Interviewer: The target is a DUF6398 domain-containing protein from Bacteroidota, possibly just one domain of it.

Target sequence: MDTKQIKRKKEEELIELVSNFCQEKLNEEYKQLCIELVQKLGRKRNVPFLTGKMEIWAASVIYTIGNLNFLFDKSFEPYIPSSDIHNYFGTKSSTVGAKSKLIRDMLKLDRIFNNEFATGHMVDSNPLNQFVMIDDMIMPIESLPEEYQQMVREARARGEDISFRTNG

The starting design is a 63-residue minibinder: SFYEILKSMTKSQLEFLLELFEEQYEKIEKEFKKSGGNDKELKRKLKVTKYFIEEVKEVLKEQ

Co-folded model of the target and the binder:
Amino acid sequence: MDTKQIKRKKEEELIELVSNFCQEKLNEEYKQLCIELVQKLGRKRNVPFLTGKMEIWAASVIYTIGNLNFLFDKSFEPYIPSSDIHNYFGTKSSTVGAKSKLIRDMLKLDRIFNNEFATGHMVDSNPLNQFVMIDDMIMPIESLPEEYQQMVREARARGEDISFRTNG
Amino acid sequence: SFYEILKSMTKSQLEFLLELFEEQYEKIEKEFKKSGGNDKELKRKLKVTKYFIEEVKEVLKEQ
């Protein structure tokens, strides 16, 4: 089996693992977001899931999408405890947390800048979407000139990186 | 308005946002001290960040 075939097989295995969990414990929207994250990781020049246990990768993908969308916060819907992920895959929370941080760093994902992997509810109604990074500061979008406010909203709707410099 | 945005947030969201602003303040404060307390832009950033922190704390008290 050549390198492309190995990657394809592992990607399909990961997709199946995250899909089964989301169908059982979550919903179709979370399933699609997890699949998209696996596919984005598979498009990296150095594909990270070619090594390590697929269960740890699957748990870490689901944990990443959940973290980005406040899945583990009882104030939001849907809600599950993070232990549901760890129990399902037989993983330790510390291991999954570390790999989730690796994923977020590699893809530059953050709750405030989460447009690409946001649930529909988060896109429409998450008050944290009212904040942006400007000159290395987190700022309310309403504090910006109107032109920049519109640019930020449009970039987020497209899932783009929205860190801005005011002197540019 | 910023206050209205904060009022629409849950307690957990407000606590998370407060943590983010406090981390921002600490980072900028460290840079400001390295500058000898003379960097006007860093001083402005501290004042703005402190305003945000105070507003979040005020809304949290209302929760």

How does it sit on the target?

Designer: It has three helices, but no placement on the target that can be trusted. All structures here, and all judgments of whether binding rises, falls or holds, are computed rather than measured. Each design is compared with the best so far, the template.

Interviewer: Should I prioritize S1V/F52Y when choosing which binders to make?

Designer: Binder S1 is at the N-terminus and F52 in helix 3, neither with a known partner. I see no particular reason to; predicted binding is about the same. The binder still has no settled position, and the template stays.

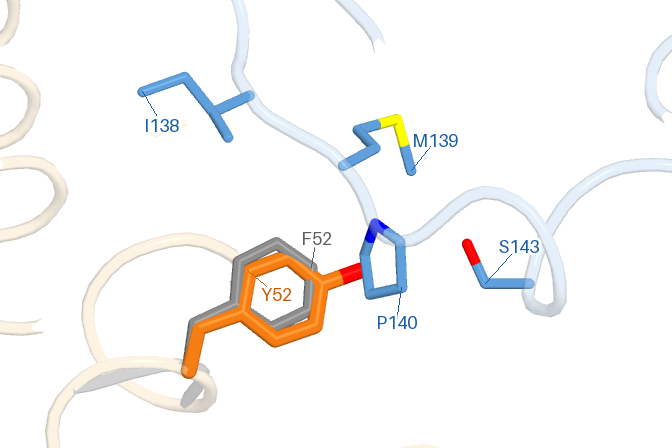
F52Y near target I138, M139 and P140, with the old binder laid onto the new pose; old side chains are gray, new ones orange and target residues blue. In every panel, a dashed line is a polar contact in that particular model; only those that persist from model to model count as bonds in the text.

Interviewer: Tell me what S1A does to affinity for the target.

Designer: It removes the hydroxyl from that same unplaced serine. Predicted affinity is essentially unchanged and the docking remains uncertain, so we keep the serine.

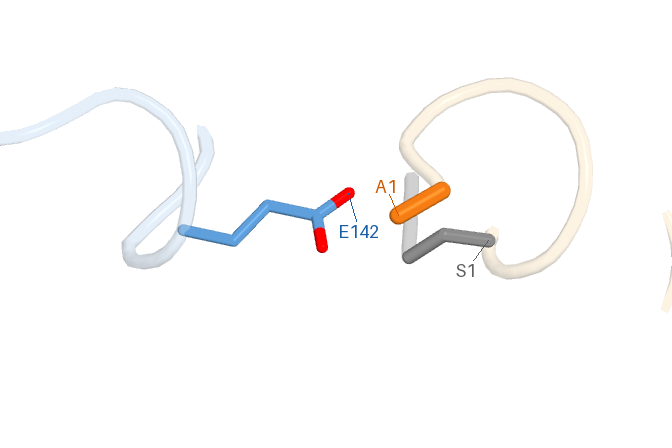
S1A beside target E142.

Interviewer: How would you describe the impact of F2Y/K45L on binding?

Designer: Binder F2 is in helix 1 and K45 in helix 3, both without dependable contacts. The predicted impact is negligible. Adding a hydroxyl and removing a charge brings no clear binding mode, and neither is kept.

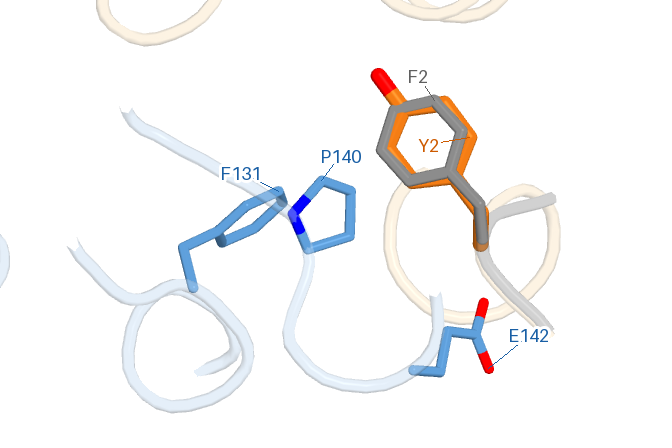
F2Y with target F131, P140 and E142.

Interviewer: Does K45T reduce the binder's affinity?

Designer: This swaps that lysine, still without a partner, for a short, branched residue. Yes, predicted affinity decreases, so it is dropped. Neither version docks convincingly, so contacts cannot say why.

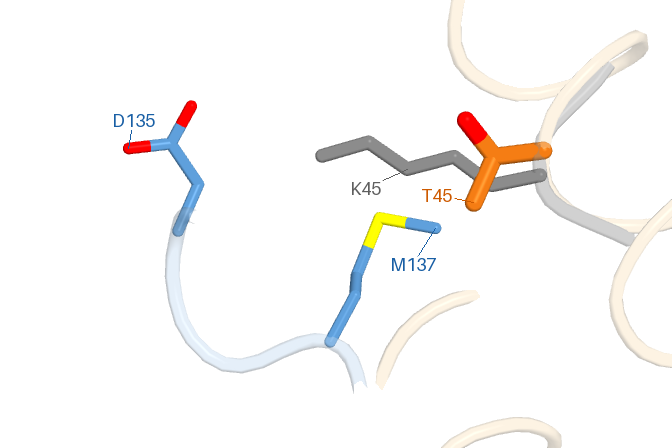
K45T near target D135 and M137.

Interviewer: Verdict on S8T?

Designer: Binder S8, in helix 1, has no established contact. Neutral, by prediction. The extra methyl leaves the placement unresolved, and the starting design remains the template.

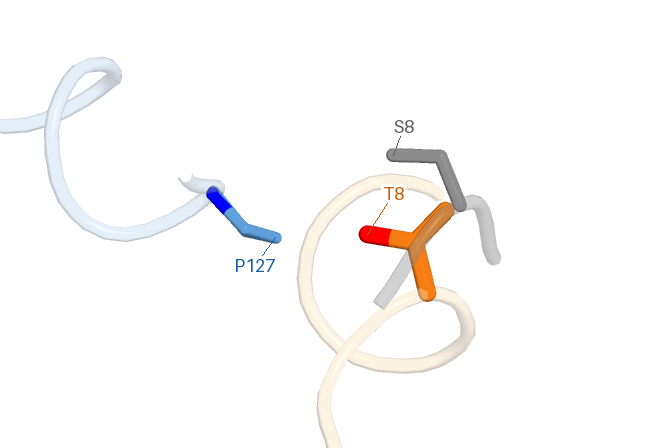
S8T near target P127.

Interviewer: Would you put L20K/T49S on the list to make?

Designer: Binder L20 is in helix 2 and T49 in helix 3, neither reliably placed against the target. Yes, prioritize it; predicted binding rises sharply, and this becomes the template. The binder now has a defined position. K20 forms a salt bridge with target D110 and rests against I138, while S49 only grazes M137. Charge pairing plausibly anchors the helix as leucine could not, though the substitutions arrive together and the credit cannot be divided.

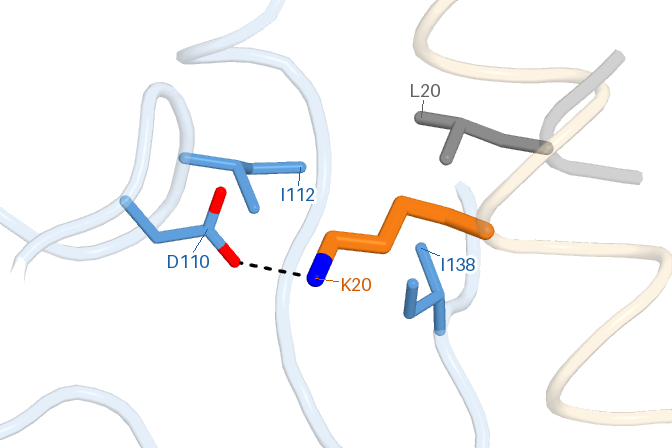
L20K with target D110, I112 and I138.

Interviewer: What does Q24Y do to affinity?

Designer: Binder Q24, in helix 2, lies against target M137 and hydrogen-bonds to the backbone of I138. The substitution lowers predicted affinity greatly, so Q24 stays. The binder loses its defined position. A slim amide probably suits the edge of that target strand, where a bulky ring cannot reproduce the bond.

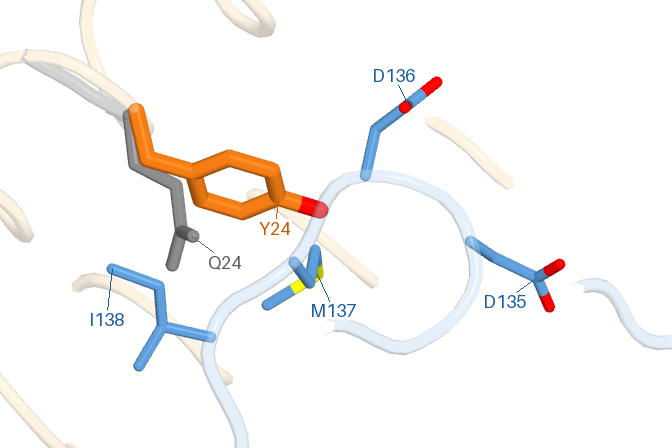
Q24Y laid onto the earlier design's pose, near target D135, D136, M137 and I138.

Interviewer: How would you describe the impact of T10S?

Designer: Binder T10, in the loop before helix 2, hydrogen-bonds to target D73 and touches D73, S75 and F76. Positive, the prediction says, and it joins the template. Serine keeps the hydrogen bond and the F76 contact, and binder L17 now reaches target L128. Shedding the methyl may let helix 2 settle more closely.

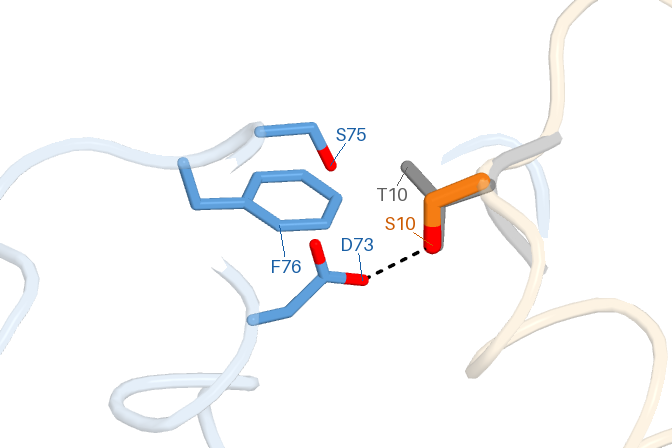
T10S with target D73, S75 and F76.

Interviewer: Does F21H weaken binding?

Designer: Binder F21, in helix 2, leans on target I138. No, predicted affinity seems steady. Histidine also meets I138, although binder I28 loses touch with target M137. A smaller, more polar ring apparently suffices, but without a gain the template keeps F21.

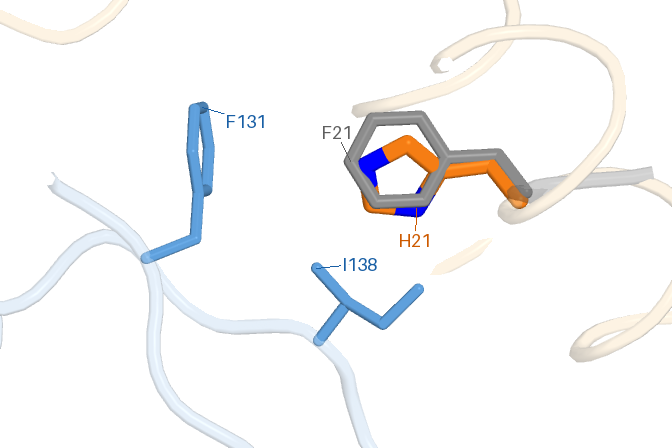
F21H with target F131 and I138.

Interviewer: Your verdict on M9L/V48T?

Designer: Binder M9, in the first loop, nestles against target P127, L128 and F131, and V48 in helix 3 touches M137. Strongly detrimental in the prediction, so both are discarded. L9 no longer reaches F131, while T48 touches M137 and M139. Binder S10, F16 and L17 also lose contact with target F76, D110 and L128, respectively. Leucine's shorter reach or a hydroxyl among methionines could be responsible; this pair cannot separate them.

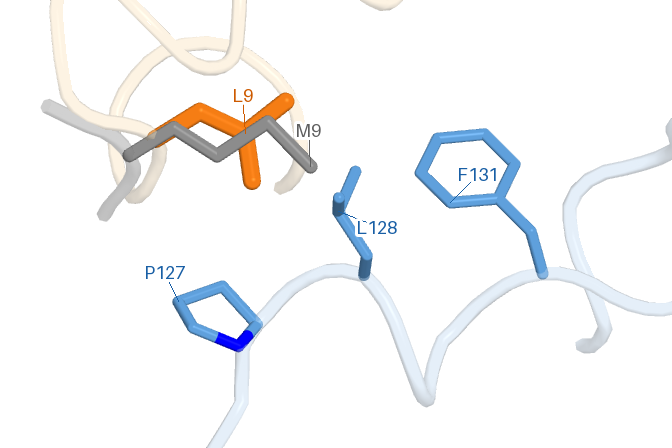
M9L with target P127, L128 and F131.

Interviewer: Should I prioritize I5M?

Designer: Binder I5, in helix 1, sits against target Q130 and F131. No, deprioritize it; predicted binding falls steeply, and I5 stays. Methionine keeps those partners and binder F21 gains target F131, but the backbone of binder S1 loses its hydrogen bond to target E142. The longer side chain may shift the N-terminus, though the contacts hardly explain so large a drop.

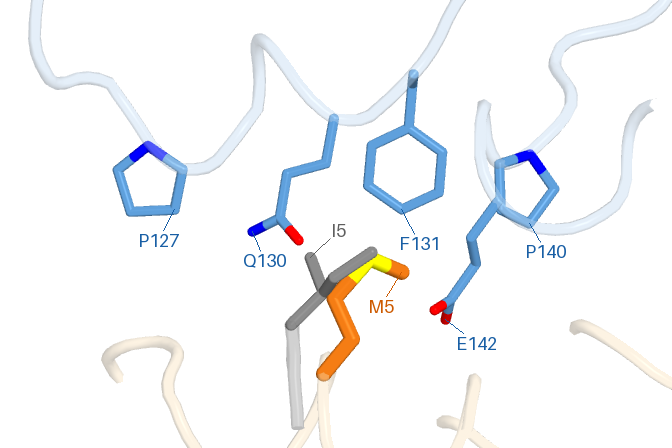
I5M with target P127, Q130, F131, P140 and E142.

Interviewer: Tell me what E4N/F52Q does to affinity.

Designer: Binder E4, in helix 1, has no lasting target contact, while F52 lies on target M139 and P140. The pair raises predicted affinity and enters the template. N4 still has no regular partner, and Q52 trades the ring's packing for a hydrogen bond to the backbone of target I138. That suggests the strand edge welcomes another amide, but removing the charge at position 4 may contribute too.

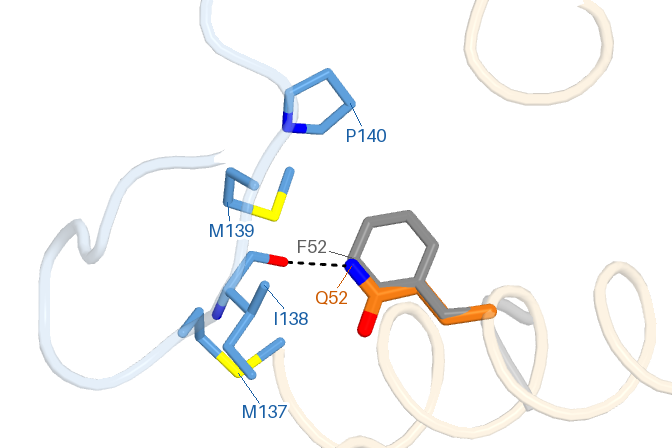
F52Q with target M137, I138, M139 and P140.

Interviewer: What impact does S8N/S12D have?

Designer: Binder S8 only brushes target P127 and Q130. S12, early in helix 2, touches F70 and D73 and hydrogen-bonds to D73. The predicted impact is strongly negative, so both serines stay. N8 just skims P127, while D12 loses the hydrogen bond and puts a negative charge beside D73. Binder F2 also parts from target P140, and F16 from D110. Repulsion is the likely cause, though it isn't tested alone.

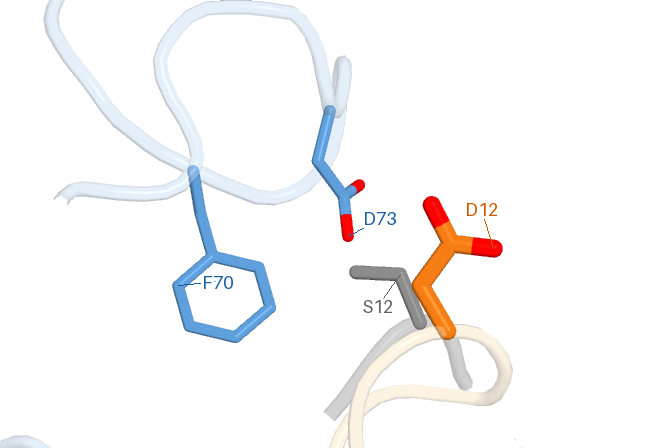
S12D with target F70 and D73.

Interviewer: Does K20S reduce affinity?

Designer: Binder K20 holds the salt bridge to target D110. Yes, predicted affinity drops a long way, and the lysine is retained. Serine makes only glancing contact with target I112 and I138. Binder F16 also loses D110, and a new contact between binder I5 and target E142 does not compensate. This single substitution supports the idea that lysine's reach and charge matter here.

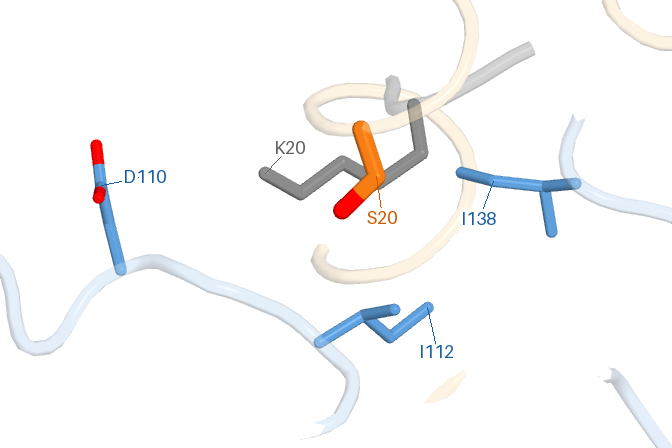
K20S with target D110, I112 and I138.

Interviewer: Verdict on Q24F/K45Y?

Designer: Binder Q24 and K45 both touch target M137, and they hydrogen-bond to the backbones of I138 and D135, respectively. Predicted to be severely detrimental, so the template stands. No trustworthy placement survives. The result with Q24Y suggests a ring at position 24 could be enough to do this, leaving K45Y's share unknown.

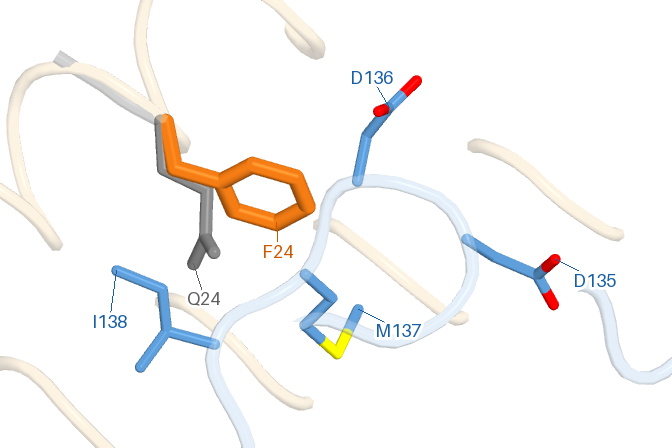
Q24F near target D135, D136, M137 and I138.

Interviewer: Is F2N/F16I one to prioritize?

Designer: Binder F2 rests on target F131 and P140, with a backbone hydrogen bond to E142. F16, in helix 2, spans target D110, R111, I112 and L128. No; predicted binding falls, and neither is kept. N2 scarcely meets P140, and I16 touches only F70 and R111. Binder Q13 gains target L128 and K20 gains I112, but S12 packs less against D73. Both rings probably supply useful surface, although either loss could dominate.

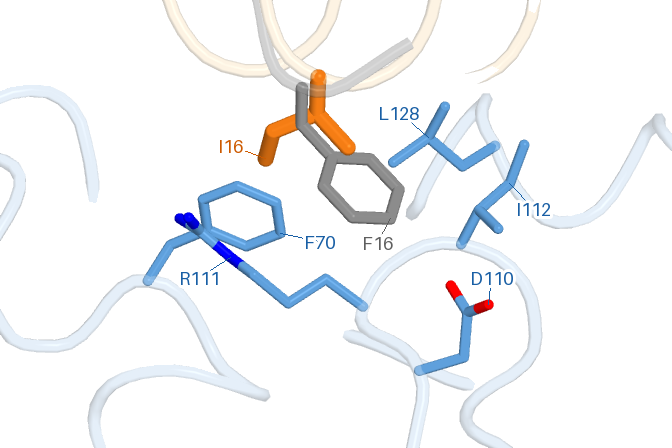
F16I with target F70, D110, R111, I112 and L128.

Interviewer: Which design comes out best overall?

Designer: The one carrying E4N/T10S/L20K/T49S/F52Q. It is predicted to bind far better than the start, with a confidently modelled interface.

Its sequence is: SFYNILKSMSKSQLEFLLEKFEEQYEKIEKEFKKSGGNDKELKRKLKVSKYQIEEVKEVLKEQ

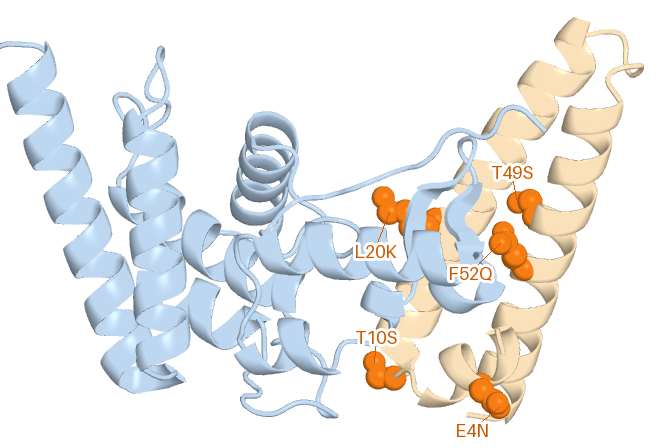
The final complex, with the target pale blue, the binder pale orange and side chains that differ from the start as orange spheres.

Interviewer: What does this target want from a binder?

Designer: The predictions favor nonpolar packing held in place by well-aimed polar groups. Binder position 20 wants a long, positive side chain for target D110. Small hydroxyl residues at 10 and 12 suit target D73, with serine preferred to threonine at 10. Glutamines at 24 and 52 engage the backbone of target I138, and K45 that of D135.

Binder F2, I5, M9, F16 and L17 cover the patch around target P127, L128, F131 and P140, while I28 and V48 meet M137. Position 21 accepts either phenylalanine or histidine.

The predictions argue most clearly against tyrosine at 24, serine at 20 and methionine at 5. On evidence from paired substitutions only, they also discourage phenylalanine at 24, an acid at 12, changing M9 and V48 together, and giving up the rings at 2 and 16.